# Minibinder designs against an Actinomadura RelE/ParE family toxin

The target is a type II toxin-antitoxin system RelE/ParE family toxin from Actinomadura.

Target sequence: MGGGGPTGGDVPRGGHALPARGNRVKIEWSPAAKRSAARFMRDQDGMCRLVAAIDRLADDPRPPDAFIRGEYHRLRIGPYRVMYLIQDQLITIDHVDRIADQGE

Starting binder sequence: MSKKLKKLKKKIKEARKLISKLRRKIEKGDGGPAKVIKKIRKIAKEIPELIVEIEDEEEKSEEIEEQAVSYLEILIEFRSLLRELKERQ

Structure prediction before any mutation:
Amino acid sequence: MGGGGPTGGDVPRGGHALPARGNRVKIEWSPAAKRSAARFMRDQDGMCRLVAAIDRLADDPRPPDAFIRGEYHRLRIGPYRVMYLIQDQLITIDHVDRIADQGE
Amino acid sequence: MSKKLKKLKKKIKEARKLISKLRRKIEKGDGGPAKVIKKIRKIAKEIPELIVEIEDEEEKSEEIEEQAVSYLEILIEFRSLLRELKERQ
């Protein structure tokens, strides 16, 4: 009788409770994610926004700009898409891509 | 071109030293991190400009890619330290 299976219960507006201070979800960048993101450093403003948005996942792991893609979550940040996993209290950044035709 | 790469490596090394200094100031509760933060912001803008300059003049290489990753690591850590500092205020 483990209550492990999620039911389709409604999520209240406002989402989940954020982690308490000092008990934040940890964020780790894989080597592949670092290499993929580093390709875009010519866009300094975009890279700053990307890093800030990923940092905010520690407080809000499932923001409205993130969608489920199989086992991954896909965060949208301007022309960038970040694939990440949530496992317990750890977020692993898997890779970063740029949409080639998303409006220069 | 090897001169610009040496300059880039030196800037990254300096940025890492500044990050370490900022971390120590935050851990000690030492007043006055603003000067170190300003220096990090300045060098954090200079590094990608130099990488782009090298890439425009040379073929991409593993060494340039490694420096680009190092720069990203500096940005990630800097953001984390700024957040930690804000929480203490």
């Amino acid at each position: 009788m483990g209550g492990g299976g999620p039911t389709g219960g409604d999520v209240p507006r406002g989402g989940h409770a954020l982690p308490a201070r000092g008990n934040r979800v940890k964020i780790e960048w894989s080597p592949a994610a670092k290499r993929s993101a580093a390709r875009f450093m010519r866009d300094q403003d975009g890279m700053c926004r990307l890093v800030a948005a990923i940092d905010r996942l520690a407080d809000d792991p499932r923001p409205p700009d993130a969608f489920i893609r199989g086992e991954y979550h896909r965060l949208r940040i301007g022309p960038y898409r970040v694939m990440y996993l949530i496992q317990d209290q750890l977020i692993t950044i898997d890779h970063v891509d740029r949409i080639a035709d998303q409006g220069e | 071109m090897s001169k610009k790469l040496k300059k880039l490596k030196k800037k990254i090394k300096e940025a890492r030293k500044l990050i370490s200094k900022l971390r120590r100031k935050i851990e000690k509760g030492d007043g006055g991190p603003a000067k170190v933060i300003k220096k990090i912001r300045k060098i954090a803008k200079e590094i990608p400009e130099l990488i782009v300059e090298i890439e425009d003049e040379e073929e991409k290489s593993e060494e340039i890619e490694e420096q680009a990753v190092s720069y990203l690591e500096i940005l990630i850590e800097f953001r984390s330290l700024l957040r930690e500092l804000k929480e203490r205020q």

None of these binders has been made or tested; all structures and binding effects are predicted.

## Design 1: P48S, V69I and R79Q

The model indicates that P48S, V69I and R79Q together strengthen the interface, and this design becomes the current lead. Ser48 in binder helix 2 keeps proline's contact with target Gln44, and Ile69 in helix 3 lies against target Lys34 and Arg35, as valine does. Gln79, also in helix 3, preserves the packing on target Val51, Ala52 and Asp55 while removing a positive charge near target Arg56. Binder Ile51, Ala68 and Leu72 gain contacts with target Arg42, Ala38 and Met41, respectively. Reduced repulsion may contribute, but the edits cannot be credited separately.

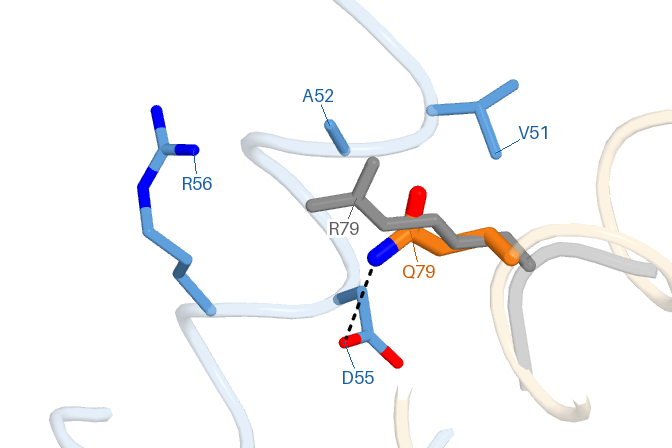
R79Q beside target Val51, Ala52, Asp55 and Arg56, with the old side chain gray, the new one orange and target residues blue. Dashes in these pictures mark polar contacts in a single prediction; the text follows the consensus of the predictions, so the two can differ.

## Design 2: K4L

The K4L variant is set against the current lead, and its predicted binding is indistinguishable. Neither lysine nor leucine at this helix 1 position makes steady contact with the target, which probably explains the indifference. The edit is not retained.

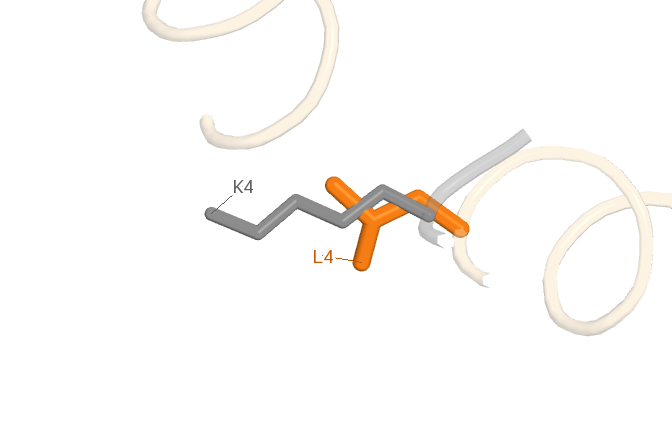
K4L, with no target residue close enough to be drawn.

## Design 3: L72G

With L72G in place, the binder is predicted to underperform the current lead by a wide margin, so leucine stays. Binder Leu72 in helix 3 packs against target Trp29, Lys34 and Met41, whereas glycine makes no steady contact. Helix 2 also loses contacts with target Gln44 and Arg42, including the salt bridge from binder Glu55. Leucine appears to be a hydrophobic anchor, and glycine's poor helix propensity may compound its loss.

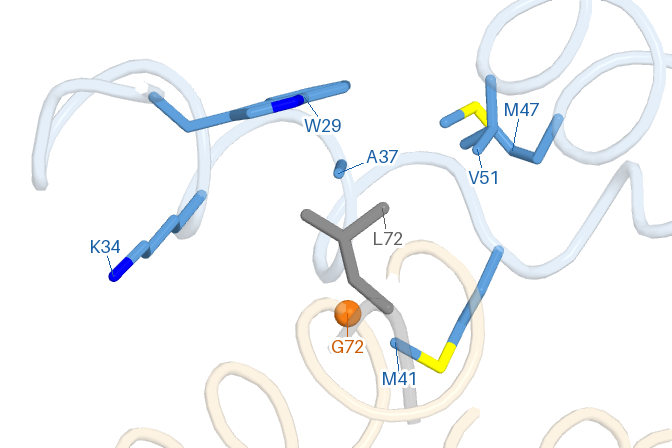
L72G with surrounding target residues, including Trp29, Lys34 and Met41.

## Design 4: I51E, I76V and R83V

According to the model, I51E, I76V and R83V weaken the interface, and they are discarded. In binder helix 2, Glu51 loses isoleucine's packing on target Met41 and Arg42. In helix 3, Val76 still reaches target Trp29 and Val51, while Val83 gives up a salt bridge with target Asp55 and rests on target Arg24. Binder Ser48 gains a hydrogen bond to target Gln44. Replacing a nonpolar contact with a charge at position 51 is a plausible cost, though it is not isolated.

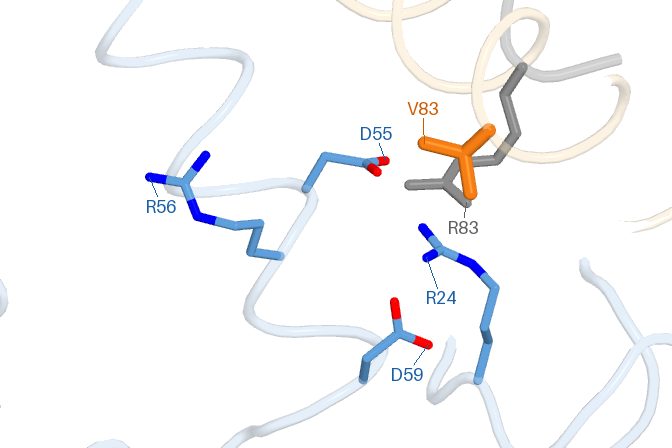
R83V near target Arg24, Asp55, Arg56 and Asp59.

## Design 5: R83Q

Compared with the current lead, the R83Q variant shows equivalent predicted binding and is not adopted. Binder Arg83 forms a salt bridge with target Asp55 but also approaches the positive charge of target Arg24. Glutamine only grazes these residues and target Asp59. The lost attraction and the relieved repulsion may roughly cancel.

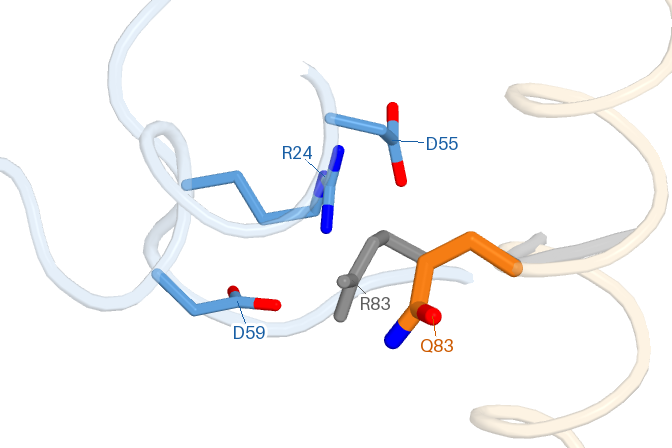
R83Q near target Arg24, Asp55 and Asp59, with the old binder overlaid on the new pose.

## Design 6: V52L, L72F and Q79R

With V52L, L72F and Q79R, the binder is expected to fall far short of the current lead, which stands. Leu52 in binder helix 2 keeps valine's contact with target Arg42. Phe72 retains target Trp29 and Lys34 but exchanges Met41 for Ala37 and Val51, and Arg79 contacts only target Val51, losing Ala52 and Asp55. Binder Ser48, Ile51 and Ala68 also lose packing. The larger side chains may together disturb how the helices sit, but no single culprit can be assigned.

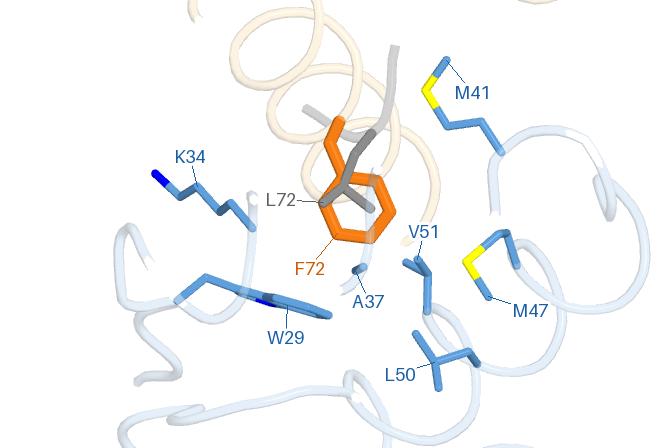
L72F among target residues including Trp29, Lys34, Ala37, Met41 and Val51.

## Design 7: V52A

Modelling suggests that V52A strengthens the interface, and this design becomes the current lead. Like valine, binder Ala52 packs on target Arg42, and binder Ser48 now reaches that arginine too. Alanine favors helices more than the β-branched valine does, and may let helix 2 settle more comfortably against Arg42. The benefit belongs to this edit, although its mechanism is inferred.

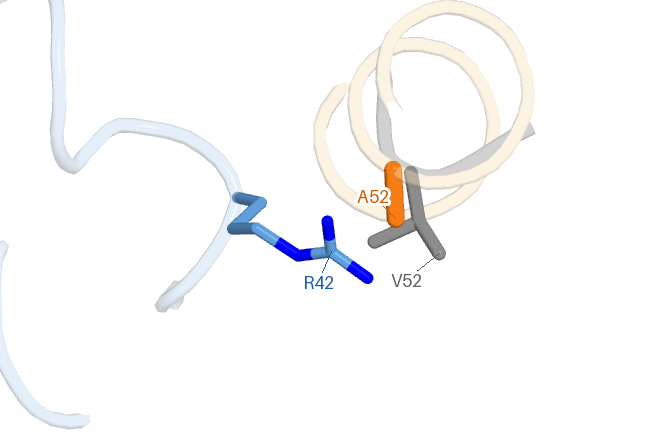
V52A beside target Arg42.

## Design 8: A52K, A68L and L72F

The variant carrying A52K, A68L and L72F is set against the current lead, and its computed binding is comparable, so the lead is unchanged. Binder Lys52 still packs on target Arg42, although Ser48 no longer does. Leu68 in helix 3 keeps target Met41 but loses Ala38. Phe72 retains leucine's partners and adds target Ala37, Met47 and Val51, while binder Ala44 (through a backbone interaction) and Tyr71 form hydrogen bonds with target Gln44. Gains may offset losses, and phenylalanine appears tolerable at position 72 in this setting.

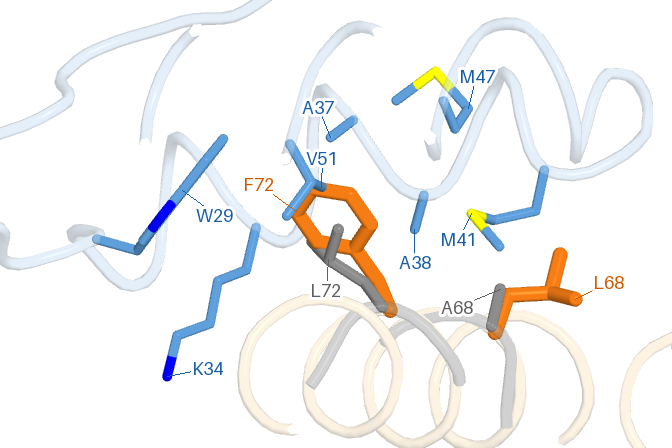
L72F and A68L with target residues including Trp29, Lys34, Ala37, Ala38 and Met41.

## Design 9: K45L, S48L and L72V

With K45L, S48L and L72V in place, the binder is predicted to trail the current lead badly, and none is kept. In helix 2, Leu45 preserves the contact with target Gln44, while Leu48 keeps Gln44 and trades target Arg42 for Met41. Val72 touches target Ala37 and Ala38 instead of Trp29, Lys34 and Met41. Binder Ile51 and Ala52 also lose target Arg42. A shortened anchor would fit the glycine result, though the accompanying edits may contribute.

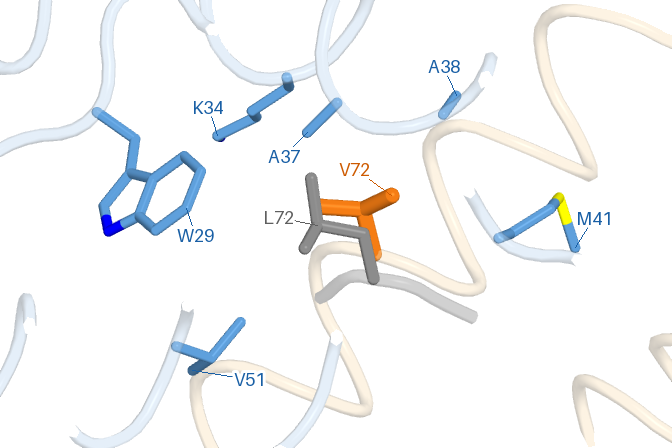
L72V near target Trp29, Lys34, Ala37, Ala38, Met41 and Val51.

## Design 10: S48Q, E65D and I76V

In the model, S48Q, E65D and I76V weaken the interface, so the current lead remains. Binder Gln48 keeps serine's partners and adds a hydrogen bond to the backbone of target Arg42. In helix 3, the shorter Asp65 loses glutamate's contact with target Arg35, while Val76 retains target Trp29 and Val51. Binder Ile51 loses target Arg42, and Ala68 loses target Met41. The new hydrogen bond seems insufficient to compensate for thinner packing.

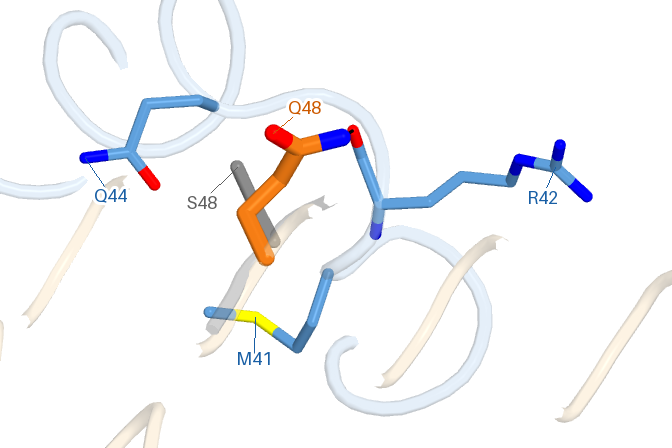
S48Q beside target Met41, Arg42 and Gln44.

## Design 11: A44R, Y71L and Q79Y

Set against the current lead, the A44R, Y71L and Q79Y variant has inferior predicted binding and is dropped. In binder helix 2, Ala44 only brushes target Gln44, whereas Arg44 packs on target Cys48. In helix 3, Leu71 keeps tyrosine's contact with target Met41, and Tyr79 adds target Cys48 to glutamine's partners. Binder Ser48 and Ile51 lose target Arg42, although Ser48 gains a hydrogen bond to the backbone of target Met41. Poorer packing around Arg42 may outweigh the additions.

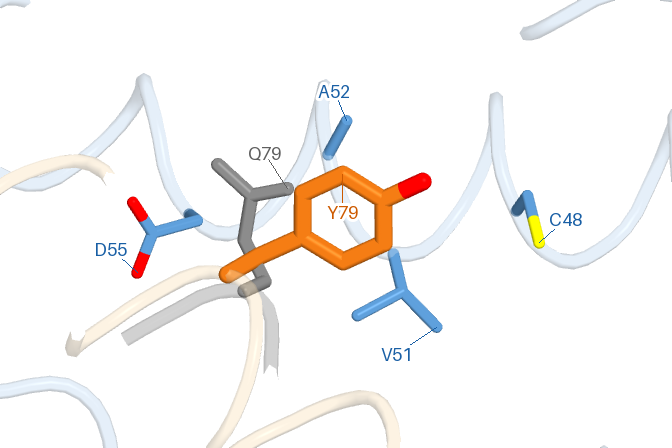
Q79Y with target Cys48, Val51, Ala52 and Asp55.

## Design 12: Q79Y

With Q79Y alone, the binder is expected to match the current lead, and glutamine is kept. Binder Tyr79 again covers target Cys48, Val51, Ala52 and Asp55, while binder Leu75 shifts from target Met41 to Val51. The larger ring thus brings no evident net gain. The previous decline probably involves A44R, Y71L or their combination with the tyrosine.

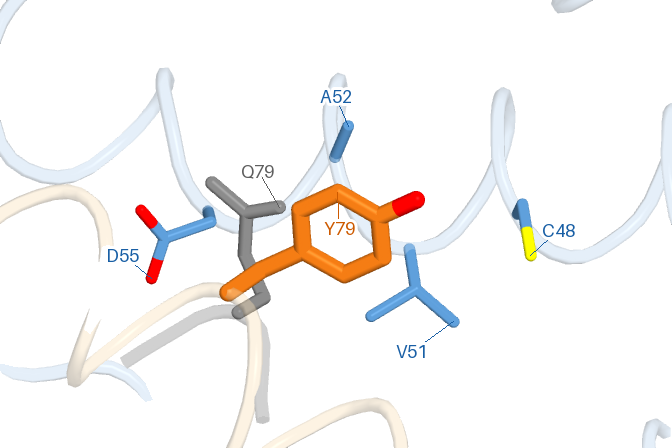
Q79Y as a single edit, beside target Cys48, Val51, Ala52 and Asp55.

## Design 13: E65A

The model leaves the interface about as strong after E65A, and the edit is not carried forward. Binder Glu65 packs on target Arg35, whereas alanine makes only a glancing contact with target Ala38. The Arg35 contact therefore seems dispensable, and its loss alone is unlikely to explain design 10.

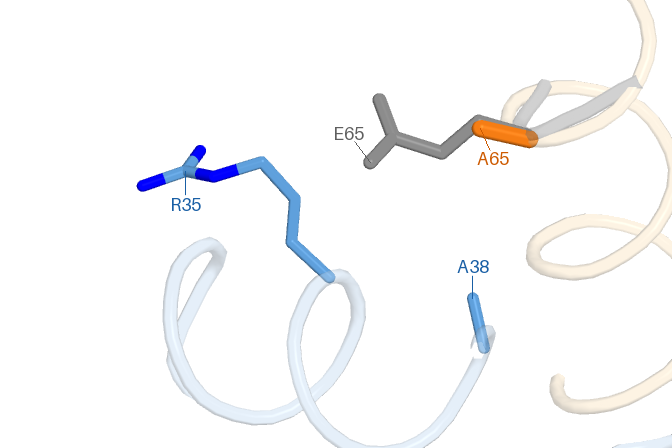
E65A near target Arg35 and Ala38.

## Design 14: R41L, D56Y and Y71I

The R41L, D56Y and Y71I variant is compared with the current lead, and its predicted binding is far inferior, so it is set aside. In binder helix 2, Leu41 loses arginine's marginal contact with target Gln44, and Tyr56 forfeits aspartate's salt bridge with target Arg42 without a replacement. Ile71 scarcely reaches target Met41, which binder Leu75 also loses. Both the missing charge pair and the reduced methionine packing are credible causes.

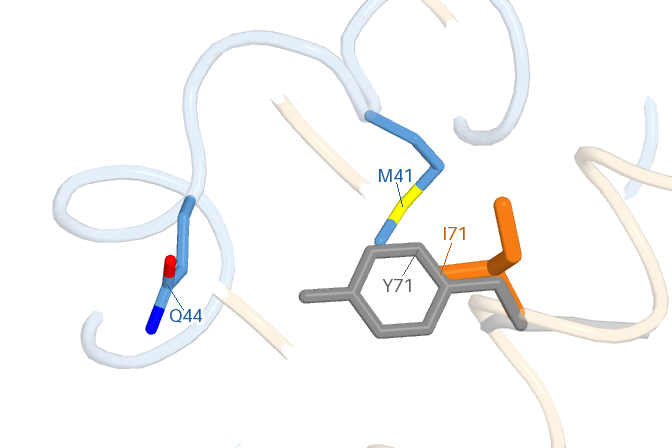
Y71I near target Met41 and Gln44.

## Design 15: R83E

With R83E in place, the binder performs on a par with the current lead in the model, and arginine is retained. Binder Glu83 escapes the repulsion from target Arg24, but loses the salt bridge and brings a like charge close to target Asp55. Since positive, neutral and negative side chains fare similarly, this site between opposite charges appears to have little charge preference.

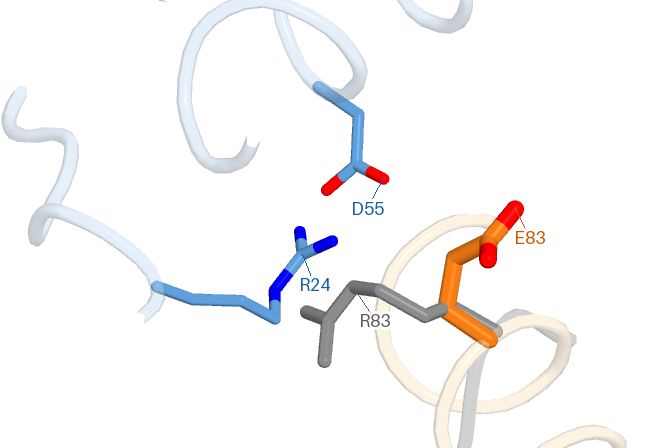
R83E near target Arg24 and Asp55.

## Design 16: K45R, E65D and L72N

The model indicates that K45R, E65D and L72N greatly weaken the interface, and they are rejected. In the current lead, binder Lys45 contacts target Gln44, Glu65 contacts target Arg35, and Leu72 contacts target Trp29, Lys34 and Met41. The variant cannot be placed reliably on the target, so its contacts are unknown. A polar amide at the hydrophobic anchor is the likeliest cause, although this remains an inference.

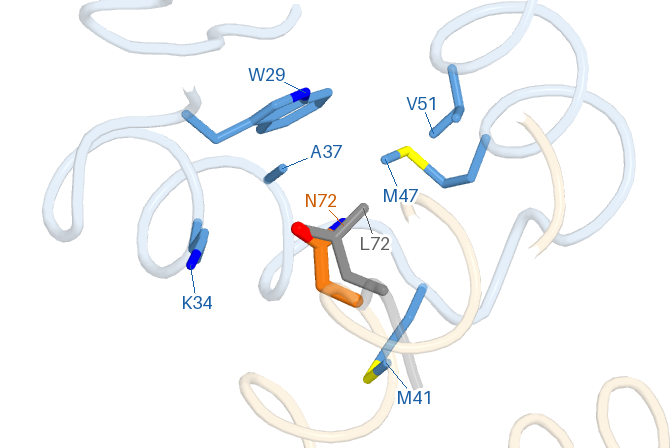
L72N with target residues including Trp29, Lys34 and Met41.

## Design 17: K45N

Against the current lead, the K45N variant is indistinguishable in predicted binding and is not taken up. Binder Lys45 lies against target Gln44, which the shorter asparagine hardly reaches. Neither this contact nor the positive charge seems to contribute much.

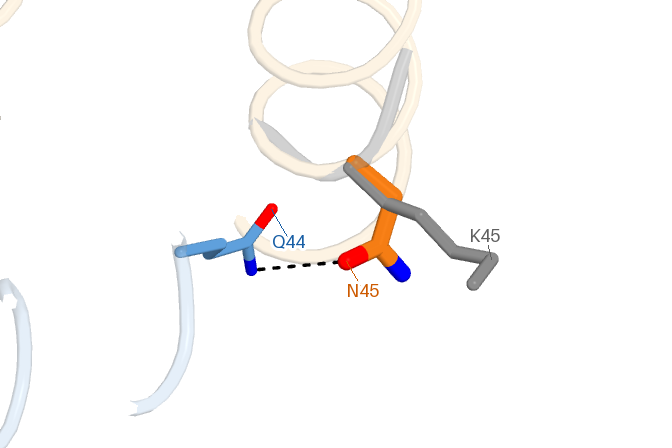
K45N beside target Gln44, with the old binder overlaid on the new pose.

## Design 18: K45R, A52G and A68L

With K45R, A52G and A68L in place, the binder is predicted to match the current lead, which is retained. Binder Arg45 and Gly52 keep only faint contact with target Gln44 and Arg42, respectively. Leu68 preserves alanine's packing on target Ala38 and Met41, and binder Ile51 gains Met41. The edits may be individually mild, or the added packing may offset small losses.

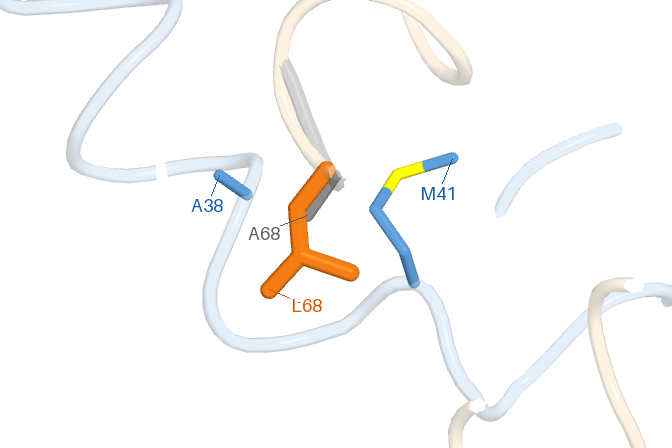
A68L beside target Ala38 and Met41.

## Final design

The best overall is design 7, carrying P48S, V52A, V69I and R79Q. Its predicted binding is far better than that of the starting binder, and its interface is modelled with confidence.

Final binder sequence: MSKKLKKLKKKIKEARKLISKLRRKIEKGDGGPAKVIKKIRKIAKEISELIAEIEDEEEKSEEIEEQAISYLEILIEFQSLLRELKERQ

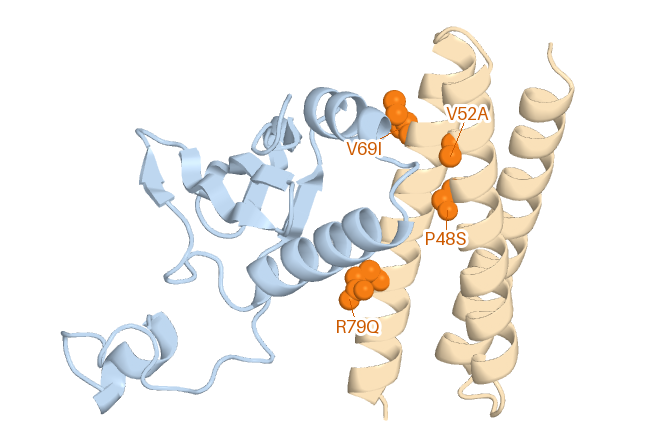
The final complex, with the target pale blue, the binder pale orange and side chains that differ from the start as orange spheres.

## What the target wants from a binder

The predictions favor a large hydrophobic side chain at binder position 72, against target Trp29, Lys34 and Met41. Leucine serves best, and phenylalanine is tolerated in one combination but appears in a much poorer one too. Glycine is very costly alone, and valine and asparagine occur only in far weaker designs. Binder Ala68, Ile69, Tyr71, Leu75 and Ile76 extend this packing along helix 3, and Glu73 pairs with target Lys34.

On helix 2, the predictions favor close packing around target Arg42, with Ser48, nonpolar Ile51, Ala52 rather than valine, and salt bridges from Glu55 and Asp56. Combinations that remove Asp56, charge position 51, enlarge Ser48, shorten Ile76 or replace Tyr71 fare worse, although none of these effects is isolated.

At binder position 79, neutral glutamine or tyrosine suits target Val51, Ala52 and Asp55, while arginine, near target Arg56, seems best avoided. Binder positions 4, 45, 65 and 83 tolerate the single edits tried. Overall, the predictions favor preserving the hydrophobic anchor and the fit around Arg42 over adding peripheral contacts.